Designing a small binder for ribonuclease VapC

The starting design is a 75-residue minibinder that lays a four-stranded sheet across helices and loops of ribonuclease VapC from an Akkermansiaceae bacterium. Every structure here, and every gain or loss in binding, is a computational estimate rather than a measurement.

Target sequence: MIRCLLDVNVLIALLDAGHAFHQRAHQWWAASSRAWASCPLTENGLVRIMSSTAYSKEDNFSVDDITARLSYFAEHTDHAFWIDDLTVRNTSRFQLSHLISSRHLTNVYLLALAVKNEGQLVTFDQHVPNHSVVGAEPRHLRVI

Starting design: MLKIDDSDLLIPIDIVRAKKKGEKYNAFLVLREDGRIVLPIYDKKTKEWKEYEENPAEIAKKYGIDLDEILREYR

In silico complex, binder last:
């Protein structure tokens, strides 16, 4: 059984029933082991995005509301918290010389975290540059 | 205390759809394997989750939650 690091957009889609990709995220979730992980980047990203007026102008939830929602979900599911103990400066884990666009850097970091924890990054992004992560194999990435 | 096991499905419900006039609600739906429903709803004043197991249809009506709409999306 492999533990799945949910990228920010997958976690948002799962926790917001009104999200355009909610059904896709839930379909994957229900069929999975439901063993998942978060890290500071994904938790902070979820809370910042879902509480922002840019995300929902009519129904803007507070930081406290979204934090409570995340806590309840994590406490009542098979959740692990993975610490951010990687640096993109470490060339034994990252090969960034061929990274064409900085827009992928977060997914590169999250993939490396998943490799380190022997887990799997789950993302909607079909273009994660997995060659930028040393030791990344197909089992470390799931596109849903 | 509510116990959710591996056979139960915890469904985040749309907070907007749970909104009673002038109020927003942070809520989930727990769908048990045997078809029973539990509605955890967050109380902002106490900062506690109230997990309604009895009469979920009455609680859903109270909070403006459309159970039939939610359950149609999950099979």
């Amino acid at each position: 059984m492999i533990r799945c690091l949910l990228d920010v957009n997958v976690l948002i889609a799962l926790l917001d029933a009104g999200h355009a990709f909610h059904q896709r995220a839930h379909q994957w979730w229900a069929a999975s082991s439901r063993a998942w992980a978060s890290c500071p980047l994904t938790e902070n990203g979820l809370v910042r995005i879902m509480s922002s007026t840019a995300y929902s102008k009519e129904d803007n939830f507070s930081v406290d509301d979204i934090t409570a929602r995340l806590s309840y979900f994590a406490e009542h599911t098979d959740h692990a918290f993975w610490i951010d103990d990687l640096t993109v400066r470490n060339t034994s884990r990252f090969q960034l010389s061929h990274l064409i666009s900085s827009r992928h850097l977060t997914n590169v970091y999250l993939l490396a975290l998943a490799v380190k924890n022997e887990g799997q990054l789950v993302t909607f992004d079909q273009h994660v540059p997995n060659h930028s992560v040393v030791g990344a194999e197909p089992r470390h990435l799931r596109v849903i | 205390m509510l116990k959710i096991d591996d056979s139960d499905l915890l469904i985040p419900i749309d907070i907007v759809r749970a909104k009673k006039k002038g109020e927003k609600y942070n809520a989930f739906l727990v769908l048990r394997e045997d078809g029973r429903i539990v509605l955890p709803i967050y109380d902002k004043k106490t900062k506690e989750w109230k997990e309604y197991e009895e009469n979920p249809a009455e609680i859903a009506k109270k909070y403006g939650i459309d159970l039939d709409e939610i359950l149609r999306e999950y099979r």

The binder's F28, P40 and W49 gather around the target's Y72, and its E51 hydrogen-bonds to that tyrosine. Binder N26 hydrogen-bonds to the target's R69 and D65 backbone, while binder K44 and K47 form salt bridges with target D65 and D64. Each variant adds mutations to the working design, the best binder so far.

The first variant is D6→S + E73→K. The binder's D6, in a loop, only grazes target R34, and its E73, in the second helix, has no steady contact. Does the pair raise predicted binding? It does, and this becomes the working design. S6 still grazes R34, K73 brushes target A17, and binder P12 and Y74 gain packing on target H22. Shedding negative charge may suit this acid-rich site, though neither mutation is tested alone.

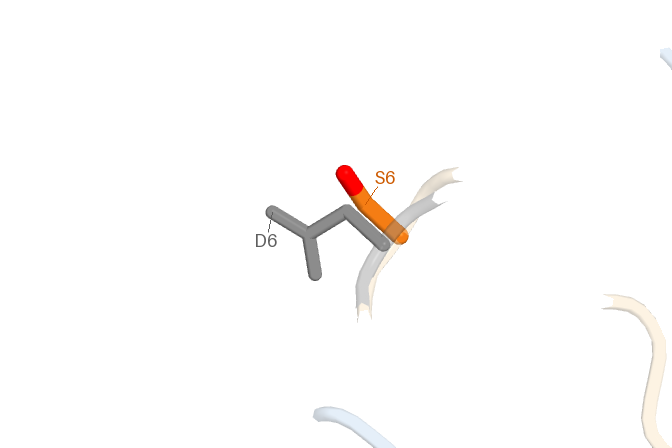
D6→S has no target residue near enough to draw; close-ups show old side chains in gray, new ones in orange and target residues in blue. In every panel, a dashed line is a polar contact in that particular model; the description keeps to bonds found in a majority of the models.

Next is I15→V + Y42→A. Binder I15, on the first strand, now has no steady contact, while Y42, on the third, rests on target A68. Would this be a step backward? Yes, a large one in the prediction, with no reliable placement on the target. Alanine cannot cover A68 as a ring does, which may be the cause, although trimming I15 could also unsettle the sheet.

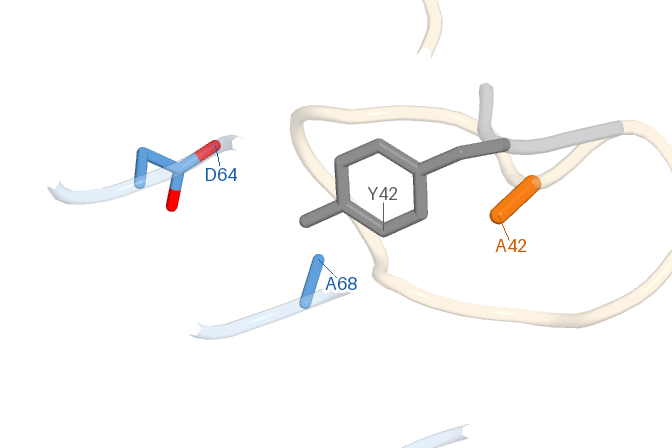
Y42→A, overlaid on the working design's pose, with target D64 and A68.

In P40→I + K44→R, the binder's third-strand proline lies against target Y72, and the loop lysine now scarcely reaches target D65. Would these hurt how the binder sticks? No, they are predicted to help, and both are kept. I40 still meets Y72, R44 packs and forms a salt bridge with D65, and binder L9 gains target A30 and R34. Arginine's reach and isoleucine's liking for strands could both contribute.

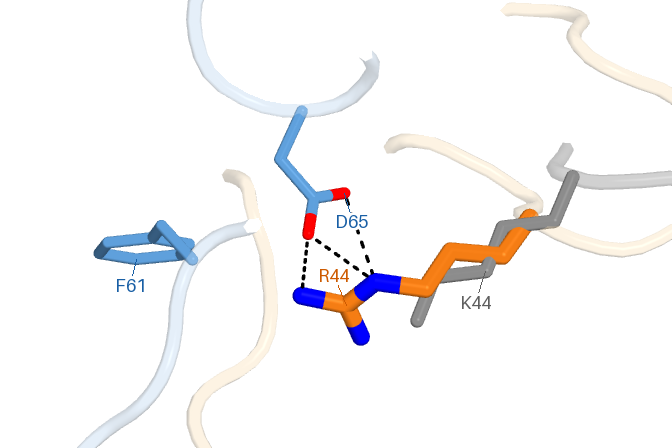
K44→R with target F61 and D65.

Consider P12→W + D14→L + N26→E. On the binder's first strand, P12 sits against target L15 and H22, and D14 is near the like charge of target D16. Second-strand N26 touches target F61 besides bonding to D65 and R69. Does computed binding rise? It doesn't; it falls sharply, and the pose shifts. W12 moves onto target H26, Y72 and F73, L14 hardly touches anything, and E26 pairs with R69 but faces the negative D65. The bulky tryptophan may displace the binder, with charge repulsion adding to the cost.

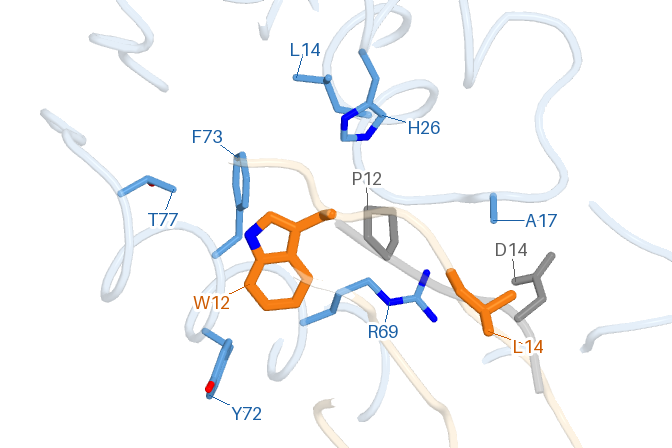
P12→W + D14→L with target L14, A17, H26, R69, Y72, F73 and T77.

I11→L + N26→K replaces the binder's first-strand isoleucine, which rests on target H26, and the same bonding asparagine. Is this a step backward? Yes, predicted binding worsens greatly, and no trustworthy pose emerges. Lysine would put a positive charge beside target R69 and could not accept its hydrogen bond, though the leucine may share the blame.

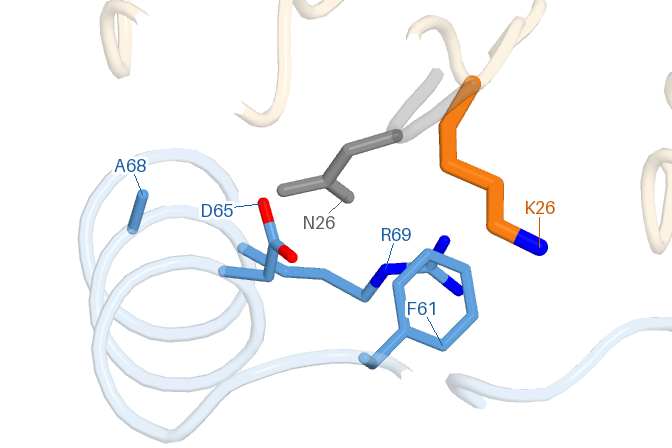
N26→K, overlaid on the working design's pose, with target F61, D65, A68 and R69.

I40→E + E51→Q alters two binder residues at target Y72, one packing on it and the other hydrogen-bonding from the fourth strand. Would that hurt? Yes, it's predicted to. E40 takes over the hydrogen bond, while Q51 loses steady contact. Moving the carboxylate to a position that was hydrophobic seems a poor exchange.

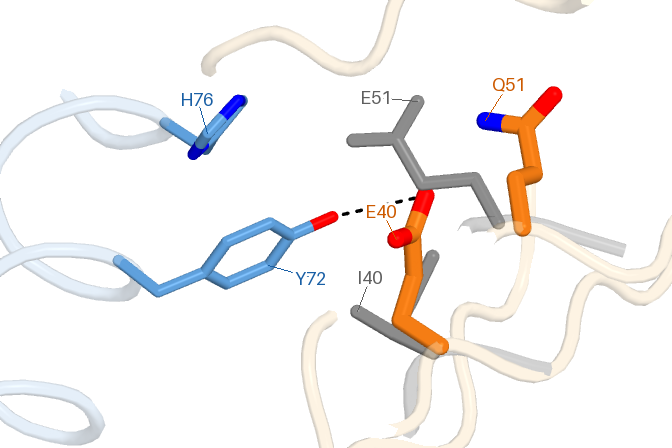
I40→E + E51→Q with target Y72 and H76.

Y25→Q + A27→G + E54→D works at the margins. On the binder's second strand, Y25 grazes target F61 and R69, and A27 grazes R69, while loop residue E54 has no steady contact. Does modelled binding go up? It does, and all three carry forward. The new residues touch little, but binder I4 gains target Y72, L9 gains target H26, and S7 makes a backbone hydrogen bond to target R34. A couple of other contacts fade. The binder may settle differently, but the mutated residues' own contacts don't explain the gain.

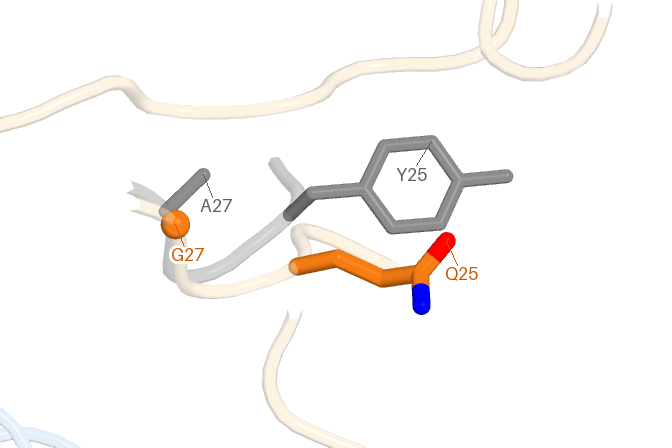
Y25→Q + A27→G, with no target residue near enough to draw.

Now take L9→H + K24→R. The binder's first-strand L9 lies across target H26, A30 and R34, and its loop residue K24 packs on target D59 and F61 and bonds to the D59 backbone. Is this a step backward? Yes, a long one, by computation. R24 reproduces the lysine's contacts, whereas H9 gains a hydrogen bond to R34 but leaves H26. This suggests the patch prefers a hydrophobic side chain.

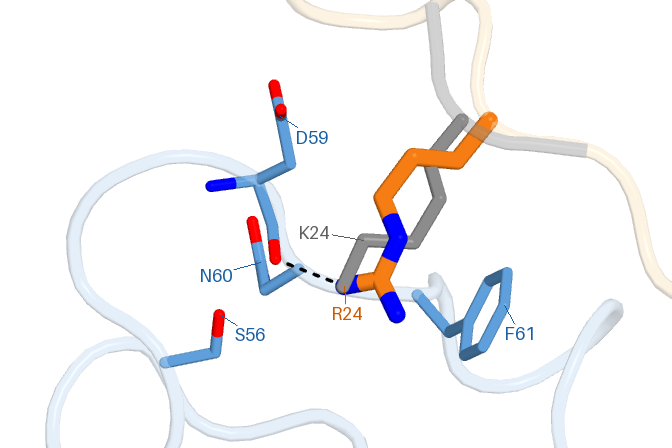
K24→R with target S56, D59, N60 and F61.

D8→W + N26→E + Y74→R changes a binder loop residue that skims target R34, the asparagine at target D65 and R69, and a tyrosine near the binder's end that bonds to target H22 and packs on H22 and H26. Would binding suffer? Yes, it is predicted to suffer badly, leaving no dependable pose. Glutamate near D65 and the loss of a ring against the histidines are both plausible causes.

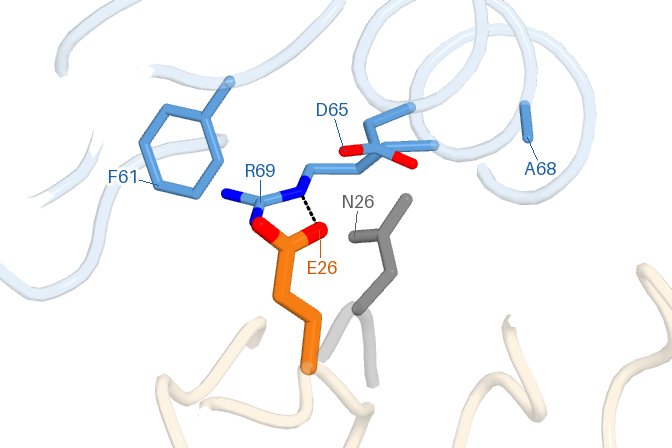
N26→E with target F61, D65, A68 and R69.

I40→M + Y74→F is chemically gentler, replacing the binder's isoleucine on target Y72 and removing the hydroxyl from its tyrosine at target H22 and H26. Does it raise predicted binding? It doesn't; it lowers it greatly. M40 still packs on Y72, but binder E51 loses its hydrogen bond there, and F74 keeps only H26. Both lost polar contacts may matter.

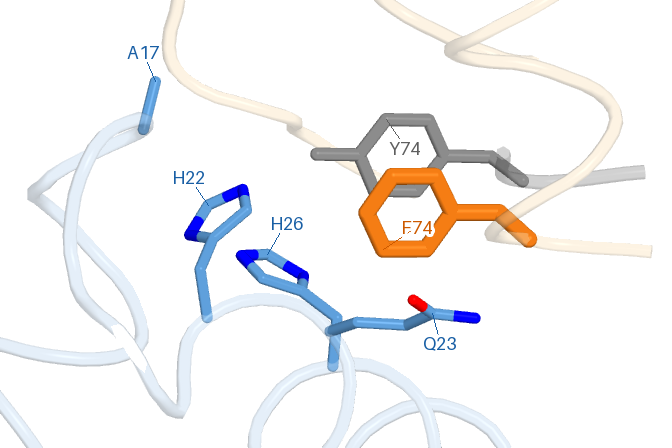
Y74→F with target A17, H22, Q23 and H26.

In N26→P + R44→K + K73→A, the binder's asparagine bonds to target D65 and R69, its arginine pairs with D65, and its lysine brushes target Q23. Would this be a step backward? Yes, modelled binding worsens. K44 keeps the salt bridge and A73 makes a backbone hydrogen bond with Q23, but P26 only packs, on target F61 and D65. Losing the asparagine's hydrogen bonds is a likely cost.

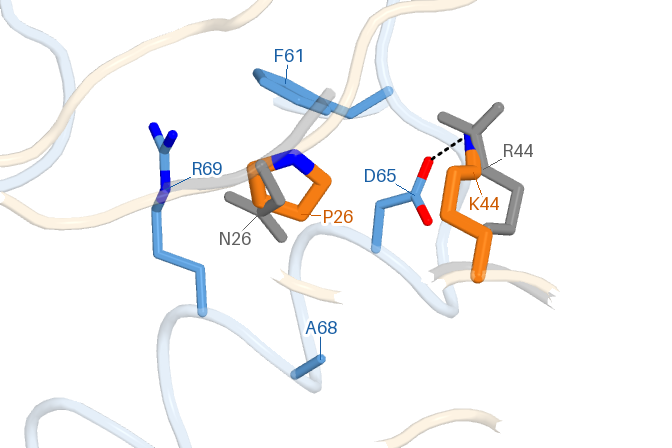
N26→P + R44→K with target F61, D65, A68 and R69.

N26→S + I40→K shortens that same binder asparagine and puts a charge where isoleucine meets target Y72. Would it hurt? Yes, severely, in the prediction. S26 keeps both hydrogen bonds but leaves target F61, and K40 packs on Y72 while binder E51 loses its bond to it. Perhaps the lysine draws E51 away; in any case, preserving the bonds at position 26 is not enough.

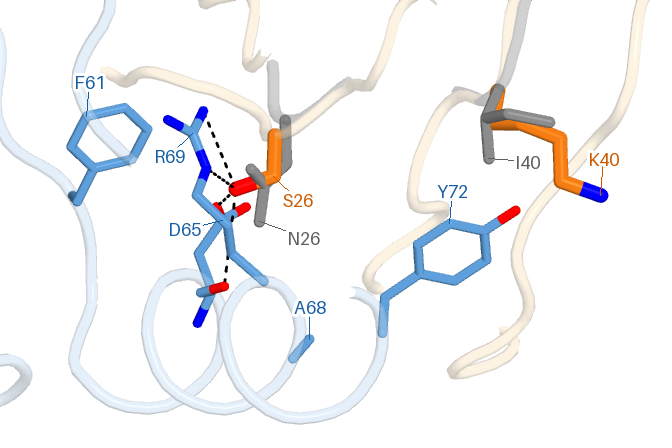
N26→S + I40→K with target F61, D65, A68, R69 and Y72.

D8→E + W49→F + E51→Y involves the binder's slight contact with target R34 and two fourth-strand residues, W49 spanning target A68, R69 and Y72, and E51 bonding to Y72. Does computed binding improve? It doesn't; it drops steeply. E8 remains peripheral, F49 no longer reaches R69, and Y51 has no steady contact. The hold around Y72 probably loosens.

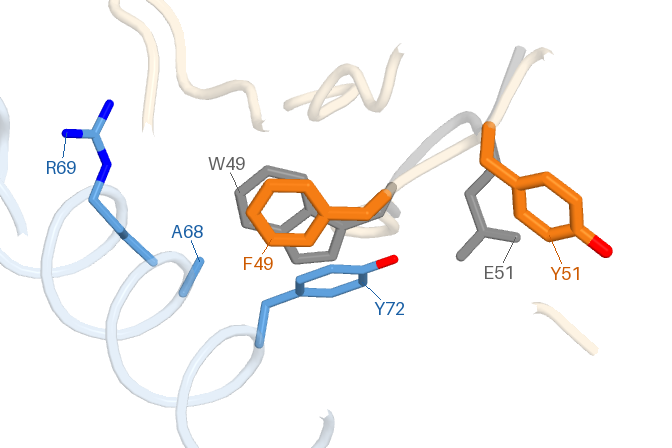
W49→F + E51→Y with target A68, R69 and Y72.

Next comes D14→G + E23→Y + R44→L. Binder D14, though still near target D16, now packs on target F61 and forms a salt bridge with R69. Binder loop residue E23 skims target D59, and R44 pairs with target D65. Is this a step backward? Yes, a large predicted loss. G14 makes only faint contact, Y23 nothing steady, and L44 rests on F61 and D65. Although binder K47 picks up D65, giving up two salt bridges likely outweighs any relief from repulsion.

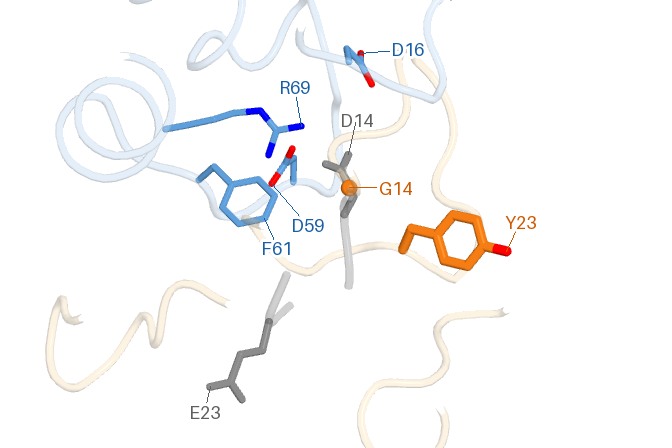
D14→G + E23→Y with target D16, D59, F61 and R69.

L31→K + I40→A changes a second-strand binder residue with no steady contact and shrinks the one against target Y72. Would this hurt? No, it is expected to help, and it becomes the working design. K31 stays off the target and A40 still touches Y72. Binder S6 gains target T77 and D78, and F28 gains target L15, while some packing on R69 and Y72 goes. A small residue may let the sheet seat better, though K31 could contribute indirectly.

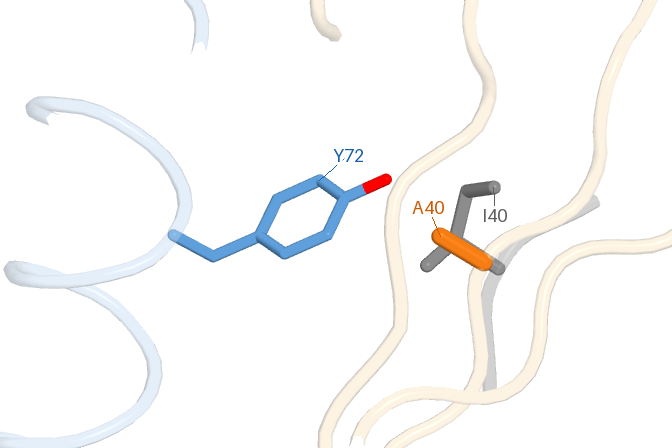
I40→A with target Y72.

D8→L + I11→L + K21→E replaces three binder residues with only faint contacts: D8 with target R34, I11 with target H26, and loop residue K21 with target E58 and D59. Does predicted binding rise? It doesn't; it falls a long way. L11 packs on H26, L8 and E21 have no steady partners, and binder I4 and S6 let go of target H76, T77 and D78. An added acid near the target's acidic loop may be unwelcome.

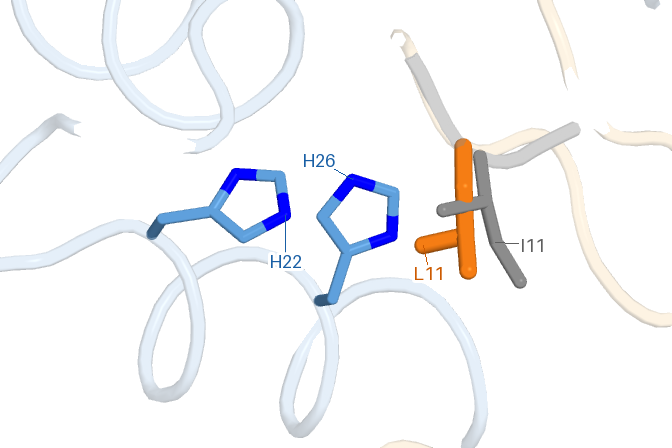
I11→L with target H22 and H26.

S6→T + D8→Q + K24→P is confined to binder loops. S6 rests on target T77 and D78, D8 grazes R34, and K24 lies along target D59, N60 and F61, bonding to the D59 backbone. Is this a step backward? Yes, computed binding is much worse. T6 and Q8 make no steady contact, and P24 loses N60 and the hydrogen bond. Both loops appear to lose their footing.

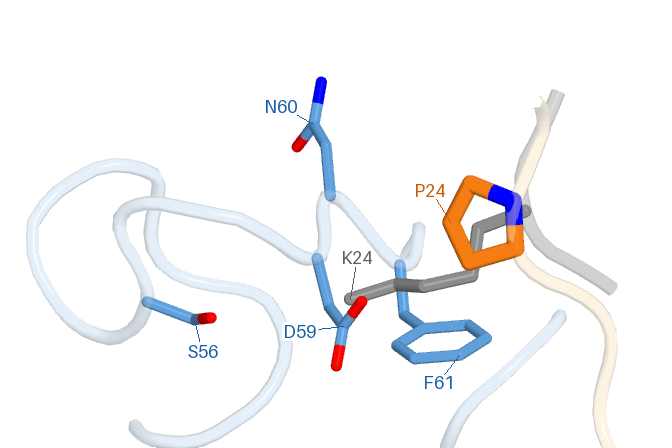
K24→P with target S56, D59, N60 and F61.

In P12→L + G27→W, the binder's proline nestles among target L15, D16, A17 and H22, while its glycine barely meets target R69. Would larger side chains hurt? Yes, they are predicted to hurt greatly. L12 shifts to target L14, L15 and F73, and W27 makes a backbone hydrogen bond with R69, but binder G22 and K24 lose their bonds to target D59. As with tryptophan, extra bulk at position 12 may push the binder out of place.

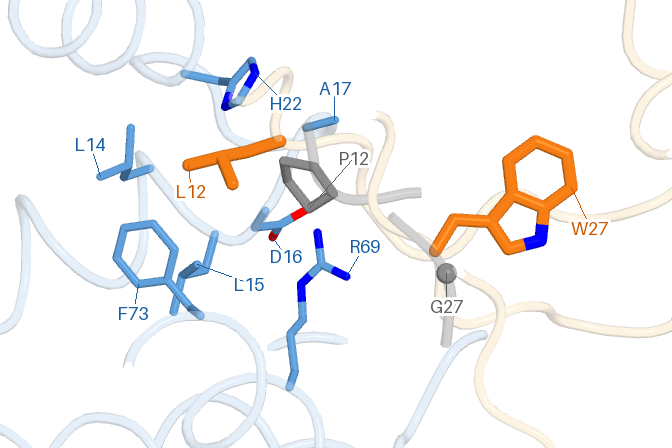
P12→L + G27→W with target L14, L15, D16, A17, H22, R69 and F73.

K24→E + N26→W replaces the binder's lysine along target D59 to F61 and its asparagine bonded to target D65 and R69. Does this raise modelled binding? It doesn't; it lowers it. E24 faces the like charge of D59, and W26 packs on F61, D65 and R69 without the hydrogen bonds. Broader packing apparently cannot make up for repulsion and lost polar contacts.

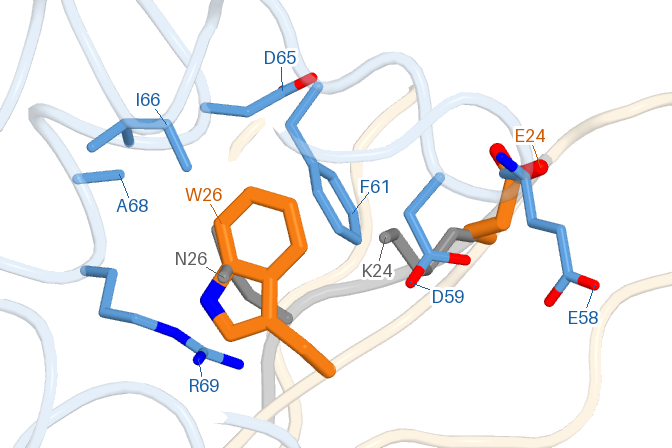
K24→E + N26→W with target E58, D59, F61, D65, I66, A68 and R69.

The best design overall is the one reached with L31→K + I40→A. Relative to the start it carries D6→S + Y25→Q + A27→G + L31→K + P40→A + K44→R + E54→D + E73→K. It is predicted to bind far better, with a confidently modelled interface.

Final design: MLKIDSSDLLIPIDIVRAKKKGEKQNGFLVKREDGRIVLAIYDRKTKEWKEYEDNPAEIAKKYGIDLDEILRKYR

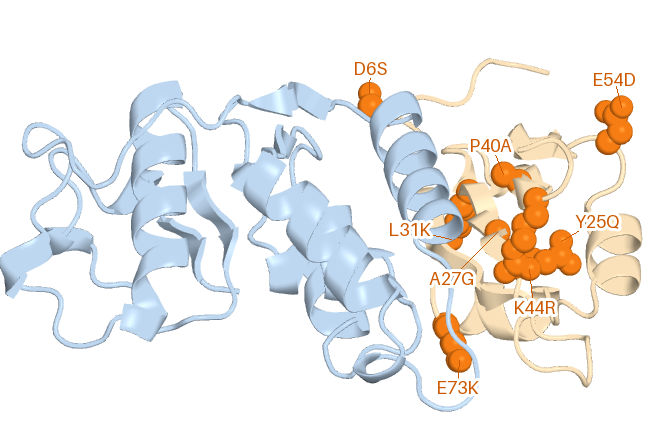
The final complex, with the target in pale blue, the binder in pale orange and side chains that differ from the start as orange spheres.

The predictions favor a binder that surrounds the target's Y72 with hydrophobic L10, F28 and W49, a small A40 and a hydrogen-bonding E51, with Y42 covering target A68. They favor binder N26 and D14 at target R69, and positive side chains at binder positions 24, 44 and 47 facing target D59, D65 and D64. Toward the other side, they favor a compact P12 by target L15, a hydrophobic L9 across target H26 and A30, a small S6 at target T77 and D78, and Y74 with its hydroxyl at target H22.

They argue against bulk at binder position 12, long or charged side chains at 40, replacing N26, and adding acids near the target's D59 or D65. Since every variant combines mutations, these preferences are inferences from recurring patterns, and whether any of the designs really binds remains unknown.